# Designing an antibody Fv against cytochrome b-c1 complex subunit 7

The target was subunit 7 of the mitochondrial cytochrome b-c1 complex from Candida albicans: MVQSMTSVVKAANFILARPTLSKIITPLAQKFTAYAGYREMGLKFNDLLLEETPIMQTAIKRLPSELNYSRNFRILTAHQLALSHQLLPAEKAVKPEEDDNYLIPYILEAEKEAFEKAELDNIEVKA

The starting binder was an antibody Fv: VH: QVQLQESGPGLVKPSETLSLTCTVSGFSVSSYSVHWVRQAPGKGLEWLGVIYSSGSTHYNTPFTSRLTISVDTSKNQFSLKLSSVTAADTAVYYCARGGGGAIAHWGQGTLVTVSS VL: EIVLTQSPDFQSVTPKEKVTITCRASQSIILWLHWYQQKPDQSPKLLIKHALFLQSGIPSRFSGSGSGTDFTLTINSLEAEDAATYYCQQDYLTPPTFGQGTKLEIK

A model of the two together, with the target as the first chain:
């Protein structure tokens, strides 16, 4: 099952229609090349997203508790593997079908809110 | 809500086949693995095997020749069959939902006694 | 396969005291260690997942620590209802395995 590929296609189409969100995702695409093998460290693609922007911080803050727990576990695990120079055994590595875009919906919603706020601030008299 | 319930005969004669059913609700059998774990009276927990959402199975080494785990998706039921039982197979048998590593959802367990 | 050794096998403790239970793995399992509570005639109940993370609905007096080969379950202020047998379990490699258990009694 290619669950993550279907979700990526839908998210990519939405992101390309939004200049601000595209600006956030482009640095991620460049980092993907540098982190080839991230699945063997127990990471998903979305775990590699930079947290430095307000949109990203909002998205992460809004994760349901179960997704937040899973994300923290994966990041902590990868940190320990890097310190010990180890990789996960094949059965623990993230498989392509498990590499879902769990964070993208929250990023897209945060971007939509930021866009709507910017429009409201610029044409408030209209409302 | 997630629920699992074991059922089956409480008494099985030696050399016969132990057969249990696990009826589930509150989750898609196509999205989660189900584990079978047993506990002999006064003893610890012993993992028997798993059926993955794909339908593939993996059995613990001592049981590979005697254990069969299966699923009937139309009835939301998992089955365990353990052949050629002896008194050593007397235990409480649990089915439990896996996924994400930890086992948060357990059935109530059913005691199976192997006795003449 | 990976052997989990718990310590102690048995502990009798006064209410309100701090309780520590340890689990040692025969090889590194990183953070793939879970803690369960089992009361008499009940099924196991998940307390701590992936060594560090409290399961939803579990009182905050329970906590987990450790990584690699040495893990600890802590109960900061023991309650009477905490009398039970506690198991650690790994699923870093197949087959998943359990520790032998630690029985906790109230004095």

The site considered here comprised target residues Y69, N72, F73, L76, T77, Q80, L81, E91 and K92 in helices, and L88 and P89 in a loop. It combined aromatic and aliphatic surface with a few polar groups and two neighbouring, opposite charges. All structures and binding outcomes described here came from computation, and none was measured.

Residues are numbered sequentially along each chain, not by an antibody scheme. Binder residues are marked heavy-chain or light-chain. Each step made substitutions in the template, meaning the best design so far, and was judged against it. The first template was the starting Fv, which could not be placed reliably on the target.

1. Heavy-chain G98T + light-chain Y92L probably weakened predicted binding. The first substitution put a branched side chain on a flexible CDR-H3 position, and the second exchanged a CDR-L3 aromatic ring for a smaller aliphatic group. Neither design had a dependable binding geometry, so contacts could not explain the result. The template was kept.

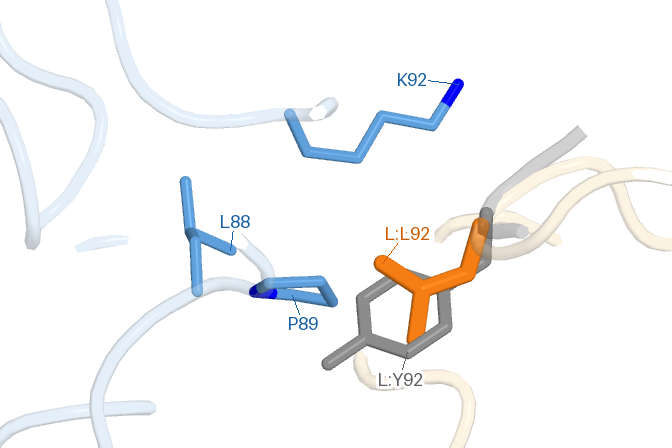
Light-chain Y92L with target L88, P89 and K92, showing the old side chain in gray, the new one in orange and target residues in blue. Throughout, dashed lines are the polar contacts of just the one model drawn; the text goes by what most predictions agree on, which may be fewer bonds.

2. With heavy-chain H58N + light-chain W32F+Y92K, predicted affinity was lower. CDR-H2 received a small amide, CDR-L1 a smaller ring and CDR-L3 a positive charge in place of tyrosine. The placement of the Fv remained uncertain, and the loss could not be assigned to any one substitution. None was carried forward.

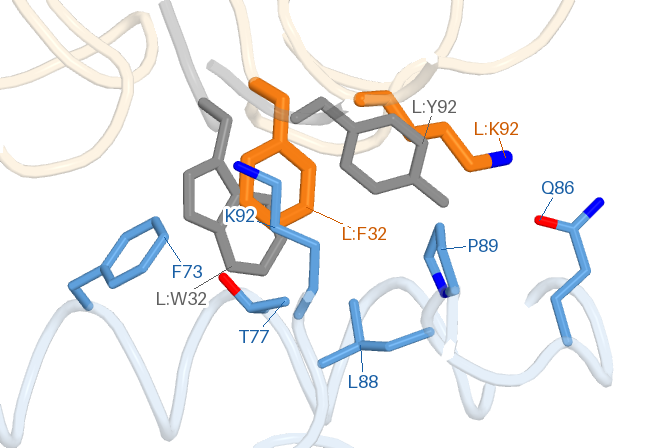
Light-chain W32F+Y92K with target F73, T77, Q86, L88, P89 and K92.

3. Light-chain W32F+Y92K+P96W had a negative predicted effect. It repeated the previous light-chain pair and replaced a CDR-L3 proline, which restricts the backbone, with bulky tryptophan. No trustworthy contacts were available to explain the loss, and the template stayed.

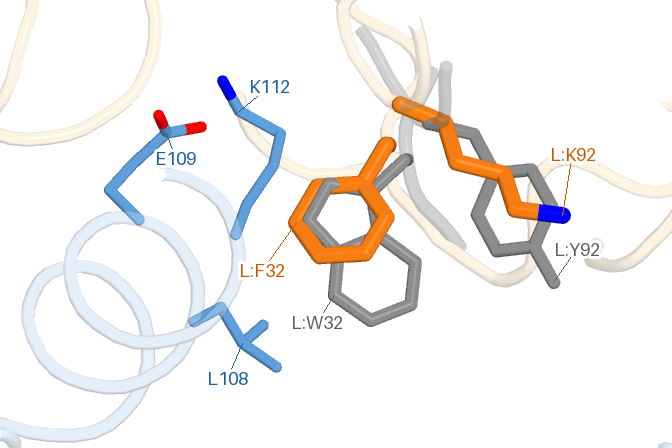
Light-chain W32F+Y92K with target L108, E109 and K112, the old binder laid onto the new pose.

4. Light-chain W32I+H50I+F53S left predicted affinity about the same. Three rings were removed, one from CDR-L1 and two from CDR-L2. A tie between two designs with unsettled poses said little about what those rings could do in a defined interface. The variant was not adopted.

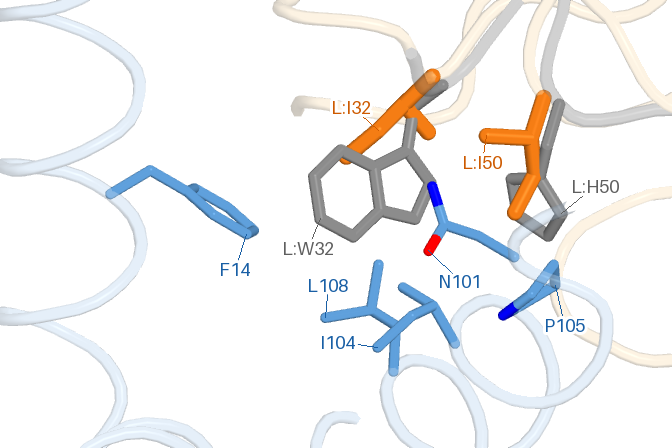
Light-chain W32I+H50I with target F14, N101, I104, P105 and L108, the old binder superimposed on the new pose.

5. Light-chain H50Y decreased predicted affinity. This lone substitution gave CDR-L2 a larger ring with a more distant hydrogen-bonding group. The size or polarity of histidine may have suited the position better, but there was no firm structure to confirm it. Histidine stayed.

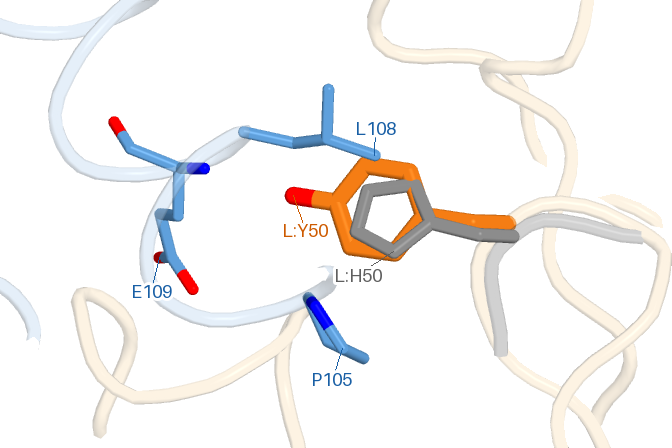
Light-chain H50Y with target P105, L108 and E109, the old binder laid onto the new pose.

6. For light-chain K49Y, the predicted effect was probably negative. A flexible, charged framework residue just before CDR-L2 became a neutral aromatic one. The uncertain poses left the cause open, and lysine was retained.

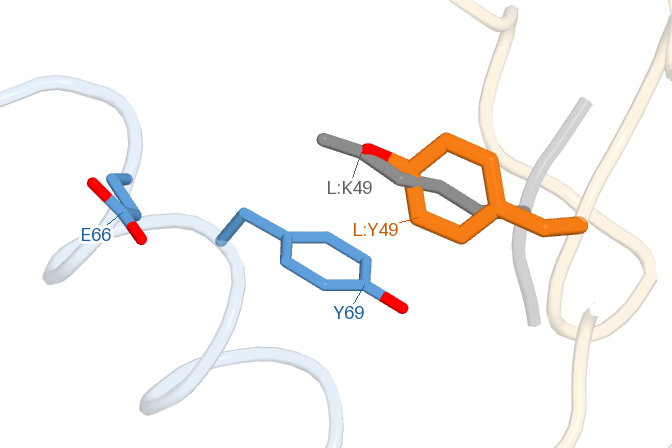
Light-chain K49Y with target E66 and Y69.

7. Light-chain W32I on its own gave weaker predicted binding and was dropped. The same exchange of a broad ring for a branched aliphatic group had been part of the neutral step 4, so its companions there may have offset it. No reliable contacts showed how.

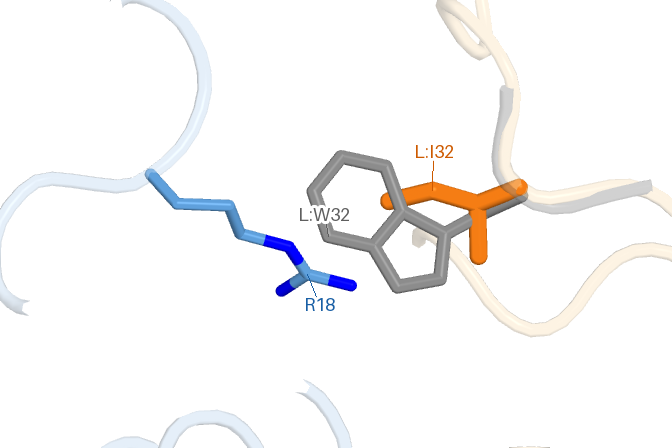
Light-chain W32I with target R18, the old binder superimposed on the new pose.

8. Light-chain F53V lowered predicted affinity. Valine kept this CDR-L2 position hydrophobic but offered less reach and no flat face, which suggested that hydrophobicity alone was not enough. The binding geometry was again unresolved, and the starting Fv remained the template.

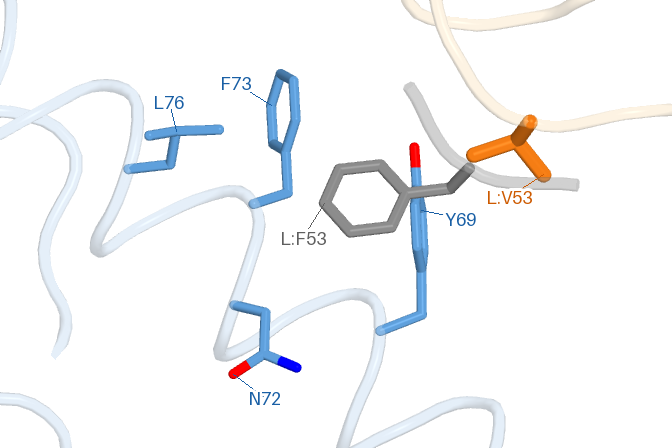
Light-chain F53V with target Y69, N72, F73 and L76.

9. With heavy-chain S30T+H58K + light-chain W32F, predicted affinity was higher, and the Fv now took up a credible pose. Heavy-chain K58 in CDR-H2 formed a salt bridge with target E91, a pairing that suits lysine better than the shorter, mostly neutral histidine. Light-chain F32 lay against target F73, T77, L88 and K92, all of which offer nonpolar atoms to a ring. Heavy-chain T30 in CDR-H1 made no consistent contact. The salt bridge and ring packing were plausible contributors, but neither was isolated, and W32F had also appeared in the losses of steps 2 and 3. All three substitutions entered the template.

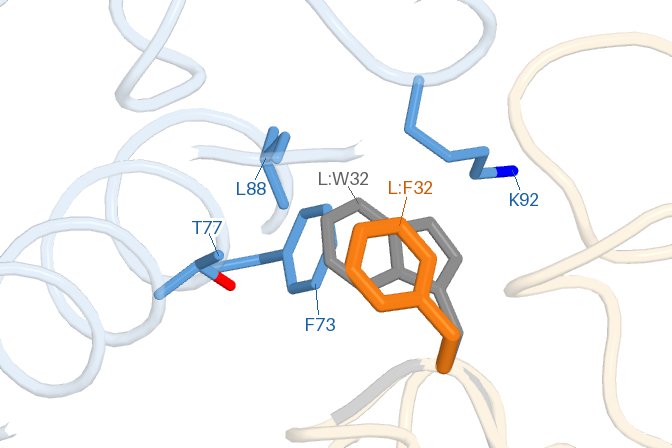
Light-chain W32F with target F73, T77, L88 and K92.

10. Light-chain L31H+F53I made predicted binding far weaker. In the template, light-chain L31 in CDR-L1 rested on target F73 and L76, while light-chain F53 covered target Y69, N72, F73 and L76. After the substitutions, the defined pose was lost. A polar histidine and the removal of a ring likely disrupted this shared, largely hydrophobic patch, although their separate shares were unknown. Both were discarded.

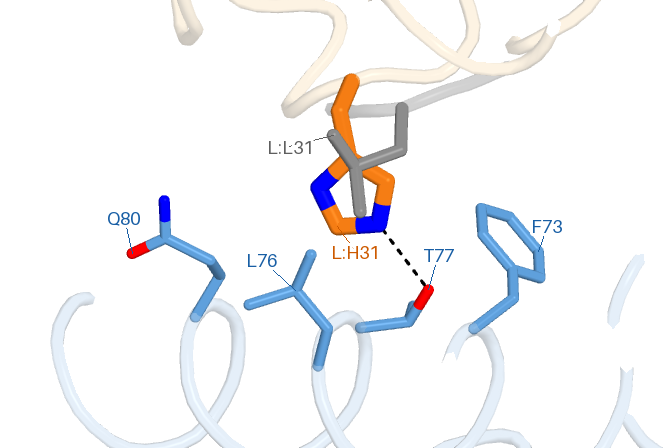
Light-chain L31H with target F73, L76, T77 and Q80.

11. Heavy-chain G100K + light-chain Y92L increased predicted affinity. Heavy-chain position 100 in CDR-H3 had no persistent target contact as either glycine or lysine. Light-chain L92 sat against target P89, as tyrosine had, and light-chain F32 lost its contact with target T77. Leucine is a reasonable partner for the nonpolar proline ring, but these contacts did not explain the gain. Y92L had also been part of the probable loss in step 1, so it could not take the credit alone. The pair was carried forward.

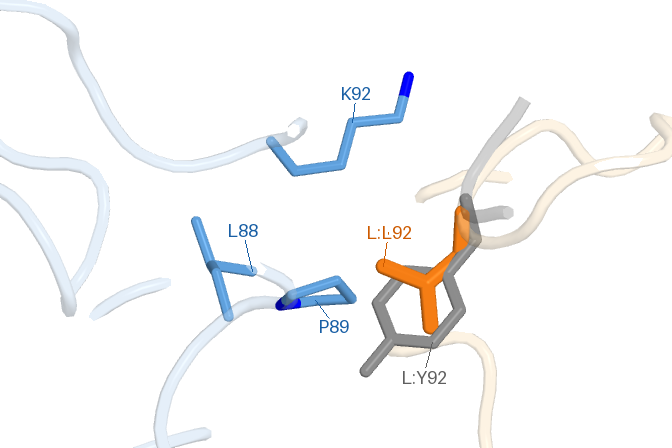
Light-chain Y92L with target L88, P89 and K92.

12. For heavy-chain S56D + light-chain L92K, the predicted effect was strongly negative. Heavy-chain S56 in CDR-H2 had made no lasting contact, whereas light-chain L92 had met target P89. The variant could no longer be placed with confidence. Lysine may have been a poor match for that nonpolar spot near the like charge of target K92, though the new aspartate could also have contributed. The template was unchanged.

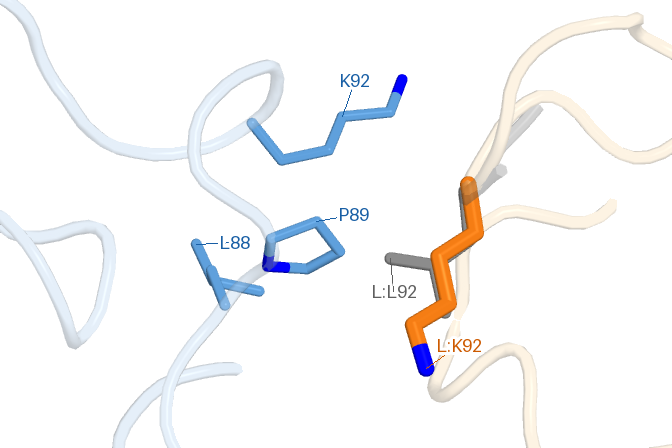
Light-chain L92K with target L88, P89 and K92.

13. Heavy-chain A102L gave slightly stronger predicted binding. Alanine at this CDR-H3 position had not engaged the target steadily, and the longer leucine just grazed target Y69. Elsewhere, light-chain T94 gained a hydrogen bond to target E91, while light-chain H50 lost its packing against Y69. The small gain may have reflected a subtle resettling of the interface as much as the new touch. This variant became the template.

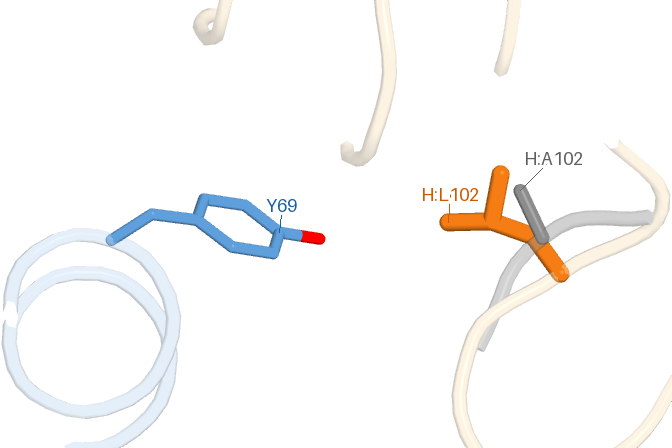
Heavy-chain A102L with target Y69.

14. With heavy-chain L102I + light-chain L92F, predicted affinity decreased. Both positions kept their partners: isoleucine brushed target Y69, and phenylalanine lay on target P89. Heavy-chain K100 gained contact with target E98, but light-chain L31 lost contact with target F73. The altered shapes may have eased the Fv off the hydrophobic patch, though neither substitution was tested alone. Neither was kept.

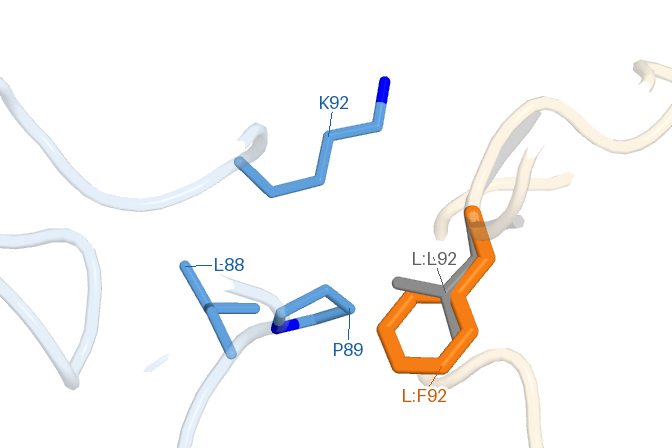
Light-chain L92F with target L88, P89 and K92.

The best design came from step 13 and carried heavy-chain S30T+H58K+G100K+A102L + light-chain W32F+Y92L. Its predicted binding was far stronger than that of the starting Fv, and its interface was modelled with moderate confidence.

Its sequence was: VH: QVQLQESGPGLVKPSETLSLTCTVSGFSVTSYSVHWVRQAPGKGLEWLGVIYSSGSTKYNTPFTSRLTISVDTSKNQFSLKLSSVTAADTAVYYCARGGKGLIAHWGQGTLVTVSS VL: EIVLTQSPDFQSVTPKEKVTITCRASQSIILFLHWYQQKPDQSPKLLIKHALFLQSGIPSRFSGSGSGTDFTLTINSLEAEDAATYYCQQDLLTPPTFGQGTKLEIK

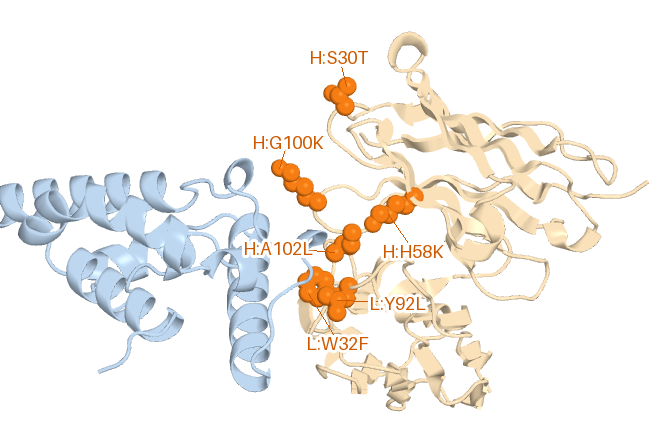
The final complex, with the target in pale blue, the binder in pale orange and side chains that differ from the start as orange spheres.

The predictions favored an interface carried mainly by the light chain. Aliphatic light-chain I30 and L31 and aromatic light-chain F32 and F53 covered the target's helical face from Y69 to L81, with F32 also reaching L88 and K92. Light-chain K49 lay against target Y69, and light-chain H50 hydrogen-bonded to it. Light-chain L92 and L93 supplied nonpolar cover for target P89. The target's charges were met by complementary partners: heavy-chain K58 and the hydrogen-bonding light-chain T94 for E91, and light-chain D91 for K92, through a salt bridge and a backbone hydrogen bond.

In the starting background, the predictions disfavored the single light-chain substitutions W32I, F53V, H50Y and probably K49Y. Histidine at light-chain 31 and lysine or phenylalanine at light-chain 92 appeared only in losing combinations, which made them suspect without proving them harmful. Overall, the predictions favored keeping rings at light-chain 32 and 53, leucines at light-chain 31 and 92, and opposite charges facing target E91 and K92.